# Reshaping a nanobody against a nucleotidyltransferase domain

A tyrosine projects from a helix of the target, a nucleotidyltransferase domain-containing protein, and two loops of the starting nanobody meet around it. Acidic and hydrophobic residues share this helix, and a strand runs alongside.

Target sequence: MKKAQKIKKIPYLNYYEDRFINELIEKIKNLYPNIKKIILYGSKARGDFLEDSDIDLLFVVEKAIDKKTKFLIYDLISELEIKYTVLVSVVFACEEDFKTKKINFLSNIKKEGILLWLRE

Starting nanobody: EVQLLESGGGEVQPGGSLRLSCAASGFTFITLYSSWYRQAPGKQREWVSVITRKGSTYYAESVKGRFTISRDNAKNTLYLQMSSLRAEDTAVYYCAKLAVTDDGTLKTYWGQGTLVTVKP

The predicted pose of the binder on its target:
């Protein structure tokens, strides 16, 4: 009897958005060791999204990320956006800032955010 | 101040042609792709076409062979050449740019739209 392979379901994401997230995570975890977490926030995390709402993503990094590395990540994201026909907004935050909740934006993400991936 | 301003909309007969322009101003950051969307009365906004940073172009099936996306990077202007227009092409057309903000955030910027009406 074959084991059924279950697809991780993320609330309020459609089929194409879920596939976008899965491919993004696979590429990010293998290529960018400085990235420690990926968190979904905003309307798609809360469930109050409009039909054309962006996927709002927070990338939590251990150390400040340089411009060249950001650009490579953004290039990857832009190609995946086209592939899956989705819209994405990306913000980076250092792990220390995220832990201390010094900014209201990050505090709200801790309350409403959905952890998509965490590096072991 | 960052702005995207569409122009070139208007009324045309079926089978006619229009060229839409989208002038970007106040942009001091890198664009990863530029795209056209449209929204017909009572319908969801739908993707029409995209041109990537590297110059690759992609089209929605409904406009393939009739619409051509292009850009002039020196003038920071995006174009949509529309030919063989049909009644179902009637919509407000929006340009959009995926770009990196001055603070390093990846974000999509939208224009205000230009109306295209194809007379029955």
């Amino acid at each position: 009897m074959k084991k059924a392979q279950k697809i991780k379901k993320i609330p309020y994401l459609n089929y194409y958005e879920d596939r976008f997230i899965n491919e993004l995570i696979e590429k990010i975890k293998n290529l960018y060791p400085n990235i420690k977490k990926i968190i979904l926030y905003g309307s798609k995390a809360r469930g109050d999204f409009l039909e054309d709402s962006d996927i709002d993503l927070l990338f939590v990094v251990e150390k400040a990320i340089d411009k060249k590395t950001k650009f490579l990540i953004y290039d990857l994201i832009s190609e995946l956006e086209i592939k899956y026909t989705v819209l994405v907004s990306v913000v980076f935050a250092c792990e220390e800032d995220f832990k201390t909740k010094k900014i209201n934006f990050l505090s709200n993400i801790k309350k409403e955010g959905i952890l998509l991936w965490l590096r072991e | 101040e960052v702005q995207l301003l569409e122009s070139g909309g208007g009324e045309v007969q079926p089978g006619g042609s229009l060229r839409l322009s989208c002038a970007a101003s106040g942009f001091t950051f890198i664009t990863l792709y530029s795209s056209w969307y449209r929204q017909a009365p009572g319908k969801q906004r739908e993707w029409v076409s995209v041109i990537t940073r590297k110059g690759s172009t992609y089209y929605a099936e409904s406009v393939k062979g009739r619409f051509t996306i292009s850009r002039d990077n020196a003038k920071n202007t995006l174009y949509l050449q529309m030919s063989s227009l049909r009644a179902e092409d009637t919509a407000v057309y929006y340009c959009a740019k995926l770009a990196v903000t001055d603070d390093g955030t990846l974000k999509t910027y939208w224009g205000q739209g230009t109306l295209v009406t194809v007379k029955p």

All structures and changes in binding here are predictions, not measurements. Numbering runs sequentially along each chain and follows no antibody scheme.

That tyrosine is target Y74, contacted by the binder's L32 in CDR1 and V100, G104 and L106 in CDR3. Binder Y33 hydrogen-bonds to target E81, while binder R53 in CDR2 pairs with target D75. Each trial mutates the current lead, the best nanobody so far.

## Trial 1: L32→K, R53→N, T105→I

By the model, this variant is less likely to bind than the starting design. Binder L32 had rested against target F71, Y74 and S78, and R53 had supplied a salt bridge that asparagine cannot make. Either loss could matter, but the variant has no reliable placement to inspect.

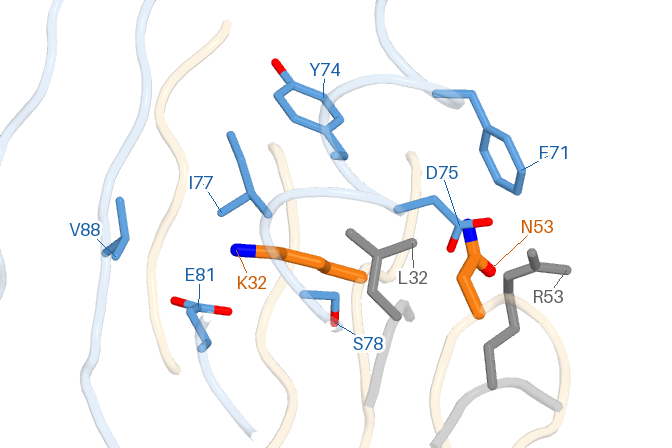
L32→K and R53→N, with old side chains gray, new ones orange, and target residues including F71, Y74 and D75 blue. The close-ups each come from a single predicted structure, whose polar contacts are dashed; the text follows the consensus of the predictions, so the two can differ.

## Trial 2: T105→E

This CDR3 mutation lowers the predicted likelihood of binding, so the starting design remains the current lead. The threonine only grazes target Y74, S89, V90 and V91. Added negative charge may be unwelcome near an acidic site, but the variant's pose is too uncertain to tell.

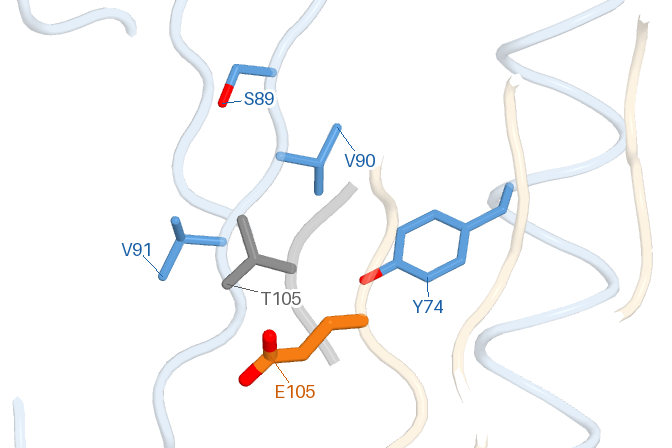
T105→E beside target Y74, S89, V90 and V91.

## Trial 3: K54→R, L98→A, L106→Y

The model finds this variant far more likely to bind, and all three mutations carry forward. Binder Y106 keeps leucine's contacts with target Y74, I77 and V90, including the backbone-to-backbone hydrogen bond with V90. It gives up a hydrogen bond to target S89, but reaches S78, E81 and V88 and hydrogen-bonds to E81. Neighbouring binder K107 settles against target S89.

Binder A98 largely withdraws from target S78 and E81, perhaps making room for the ring. Position 54 makes no lasting contact before or after. Tyrosine looks influential, although this trial alone cannot separate the mutations.

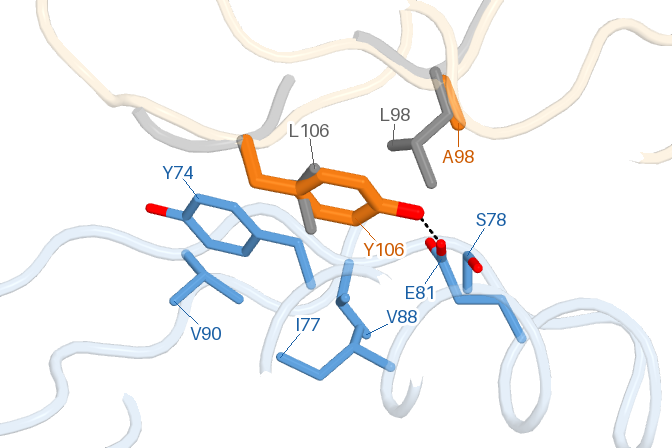
L106→Y and L98→A among target Y74, I77, S78, E81, V88 and V90.

## Trial 4: Y33→F, A98→R, Y106→L

Binding becomes far less likely in the model, and the current lead stands. Both binder tyrosines lose their hydrogen bonds to target E81, and L106 retains only target Y74. Binder K107 and W110 also lose their hold on the strand. The new R98 forms a salt bridge with target E81 and contacts L87 and V88, apparently without compensating.

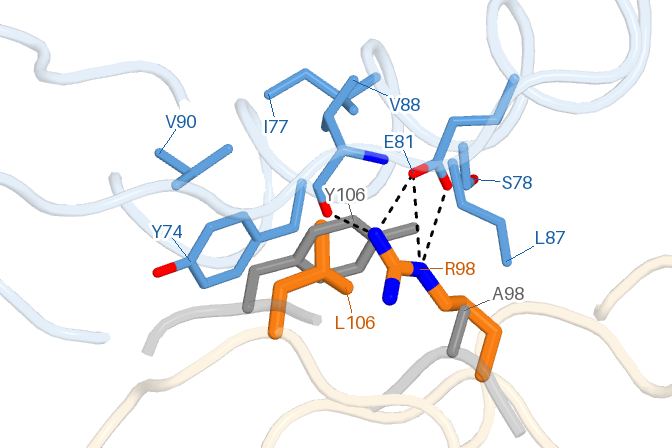
Y106→L and A98→R near target Y74, E81, L87 and V88.

## Trial 5: L32→F

The variant is more likely to bind, by the model, and becomes the current lead. Binder L32 had been touching target F71, D75 and S78; phenylalanine keeps these and adds Y74. Its larger ring plausibly suits this aromatic patch. Elsewhere, binder R54 gains a salt bridge with target E79, while binder Y106 loses target V88, so the benefit may not be wholly local.

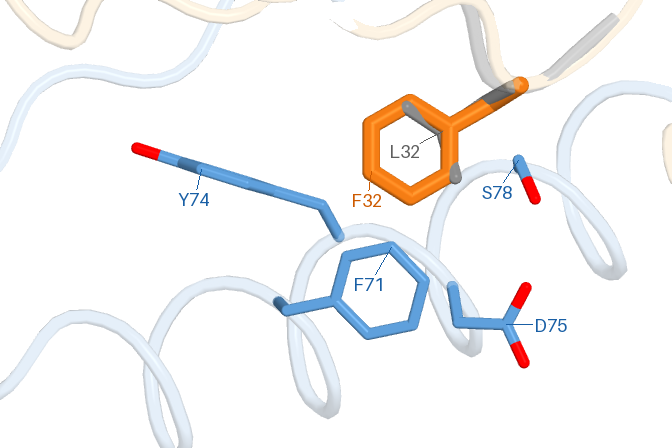
L32→F beside target F71, Y74, D75 and S78.

## Trial 6: I30→S, F32→K, Y106→M

Predicted binding is far less likely than for the current lead. No dependable pose emerges. Binder I30 and F32 had covered target F71, and methionine lacks the hydroxyl that Y106 offers target E81, so both patches may suffer.

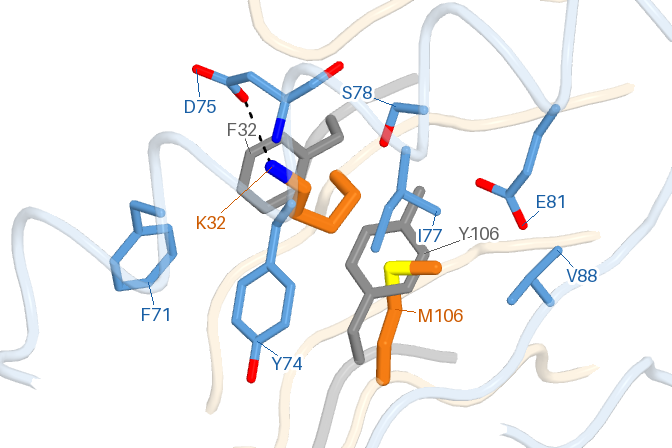
Y106→M and F32→K with target F71, Y74, S78 and E81.

## Trial 7: V50→Y, T105→W, T108→I

These larger side chains leave the design less likely to bind in the model, and none is kept. Binder Y50 touches target I82 as valine did, now joined by binder Y58. Binder W105 reaches the target's V91 and F105, and binder I108 lies against target L87. The added contacts do not explain the decline.

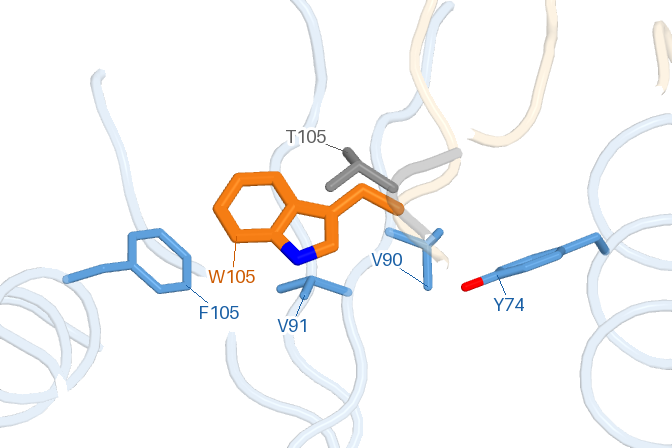
T105→W near target Y74, V90, V91 and F105.

## Trial 8: F32→Y, T52→V, R53→K

The model judges this combination less likely to bind than the current lead. Binder positions 32 and 53 both lose target F71, although K53 preserves the salt bridge with target D75. Position 52 still only brushes target I82. Binder R54 also loses target E79, and Y106 its packing against target V90. Even conservative mutations can apparently loosen the fit.

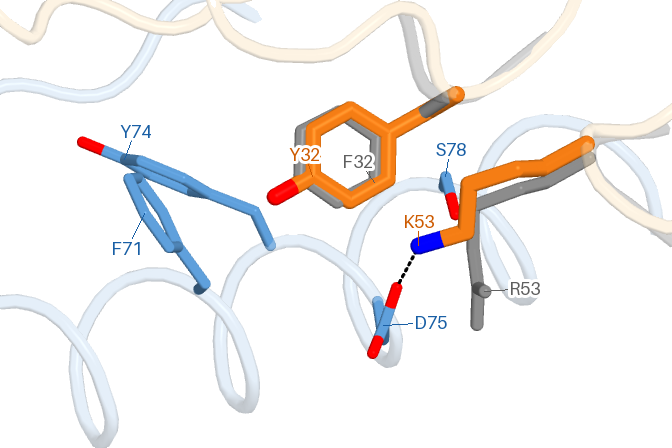
F32→Y and R53→K beside target F71, Y74, D75 and S78.

## Trial 9: F32→K, Y33→F, Y106→L

The computed chance of binding falls steeply, leaving the current lead in place. The variant cannot be positioned with confidence. It lacks the ring that covered target F71 and Y74 and both hydroxyls directed at target E81, a plausible combined cause.

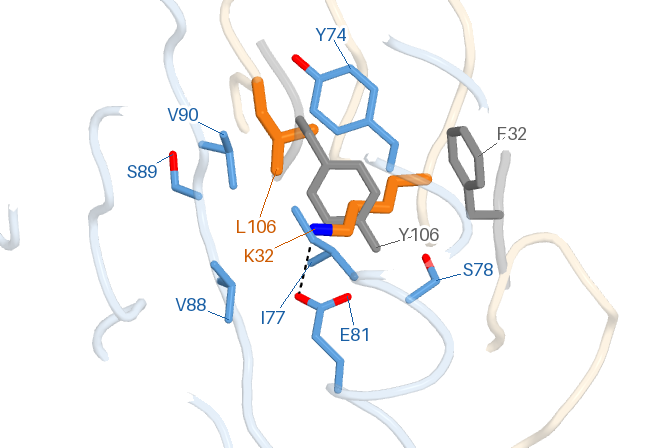
Y106→L and F32→K with target Y74, I77, E81 and V90.

## Trial 10: F32→R, R53→Y, G104→Y

This design is less likely to bind, according to the model, and is set aside. Binder R32 takes over the salt bridge with target D75 and keeps F71, but abandons Y74 and S78. Binder Y53 hydrogen-bonds to target D75, while R54 loses target E79. New packing of binder Y104 against target K67, K70 and F71 seems insufficient to repay these losses.

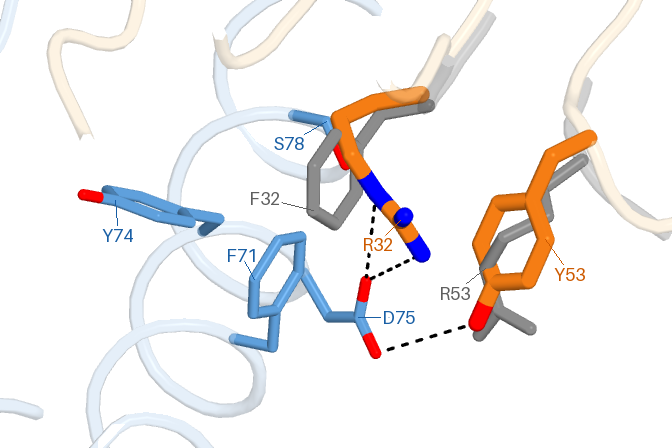
F32→R and R53→Y near target F71, Y74, D75 and S78.

## Trial 11: F32→M, T52→V, T108→V

Against the current lead, the model makes binding less likely. Binder M32 holds target F71, Y74 and D75 but loses S78; a flexible chain may fill this patch less well than a ring. Binder V52 remains marginal, V108 gains target L87, and Y106 stops packing against target V90. No single mutation can be blamed.

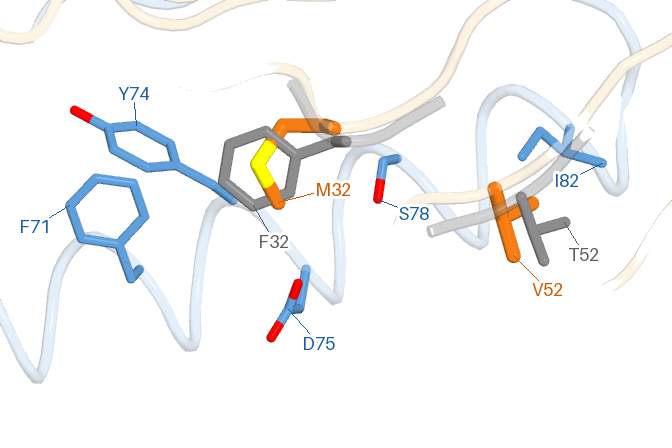
F32→M and T52→V with target F71, Y74, D75, S78 and I82.

## Trial 12: T101→S

The predicted likelihood of binding is essentially unchanged, and the current lead keeps T101. Neither side chain at this CDR3 position engages the target consistently, which probably explains why removing a methyl group matters little.

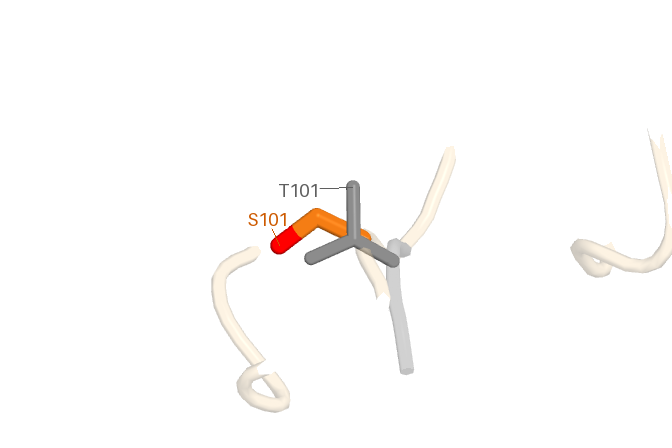
T101→S, with no target residue near enough to draw.

## Trial 13: F32→R, T105→S, Y106→N

By the model, the result is far less likely to bind, and it is discarded. Its pose is unresolved. Binder T105 had little contact to lose, whereas F32 and Y106 covered much of the helix, making their replacement the likelier cause.

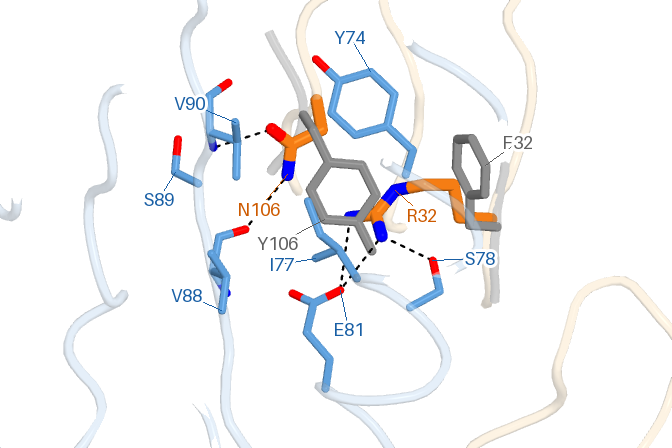
Y106→N and F32→R with target Y74, I77, S78 and E81.

## Trial 14: Y33→D, V100→Y, Y106→S

Modelled binding is much less likely than for the current lead, and no trustworthy pose is found. Aspartate at binder position 33 could repel target E81, and serine is too short to span the space Y106 filled. The effect of enlarging binder V100, which touched target Y74, remains unknown.

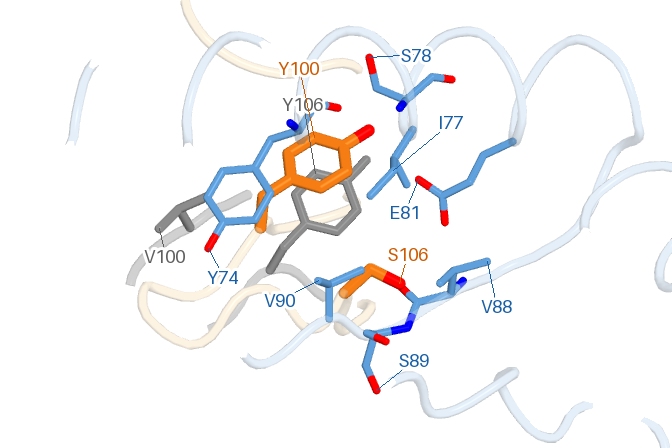
Y106→S and V100→Y, overlaid on the earlier design's pose, with target Y74, I77, E81 and V90.

## Trial 15: Y106→L

This reversion alone makes the design far less likely to bind in the model, so tyrosine stays. Leucine preserves contact with target Y74 and I77 and the backbone bond with V90. It loses packing against target S78, E81 and V90, along with the hydrogen bond to E81. Binder T52 and Y58 gain contact with target I82 without rescuing the result.

This isolates the importance of Y106, at least alongside A98, though it does not separate the ring's contribution from the hydroxyl's.

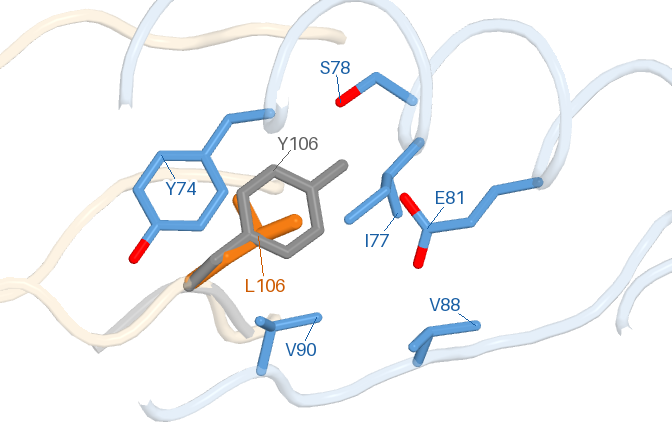
Y106→L among target Y74, I77, S78, E81, V88 and V90.

## Trial 16: Y58→L

The model rates this variant about as likely to bind as the current lead, which keeps Y58. Both side chains at this CDR2 position merely skim target I82, suggesting a tolerant edge of the interface.

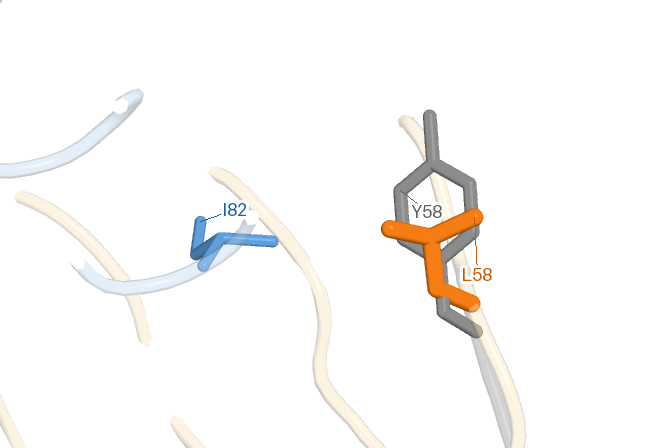
Y58→L beside target I82.

## The resulting design

The best design comes from trial 5 and carries L32→F, K54→R, L98→A and L106→Y. By the model, it is far more likely to bind than the starting nanobody, and its interface is predicted with confidence.

Final sequence: EVQLLESGGGEVQPGGSLRLSCAASGFTFITFYSSWYRQAPGKQREWVSVITRRGSTYYAESVKGRFTISRDNAKNTLYLQMSSLRAEDTAVYYCAKAAVTDDGTYKTYWGQGTLVTVKP

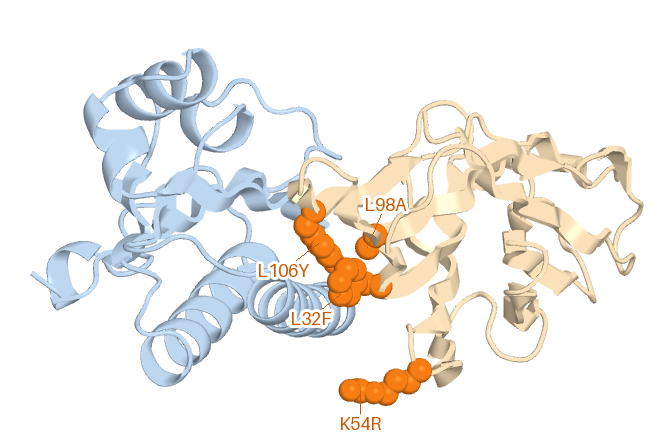
The final complex, with the target pale blue, the binder pale orange, and side chains that differ from the start as orange spheres.

## What this target wants from a binder

The predictions favor two aromatic anchors, each supported by a single-mutation trial. Tyrosine at binder position 106 spans helix and strand, hydrogen-bonding to target E81 while its backbone pairs with target V90. Phenylalanine at binder position 32 covers the patch around target F71 and Y74. A small residue at binder position 98 may help accommodate the tyrosine.

Around these anchors, the favored design meets the target's acids with polar or basic partners: binder Y33 with target E81, R53 with D75, R54 with E79, Q44 with E51 and R45 with D52. Binder I30, W47, V50, V100 and W110 add hydrophobic packing. These supporting roles rest on modelled contacts, since none is tested alone.

The predictions argue against leucine at binder position 106 and glutamate at 105. Combinations that replace F32, Y33, R53 or Y106 also fare worse, and extra bulk at the margins brings no predicted gain in the combinations tried.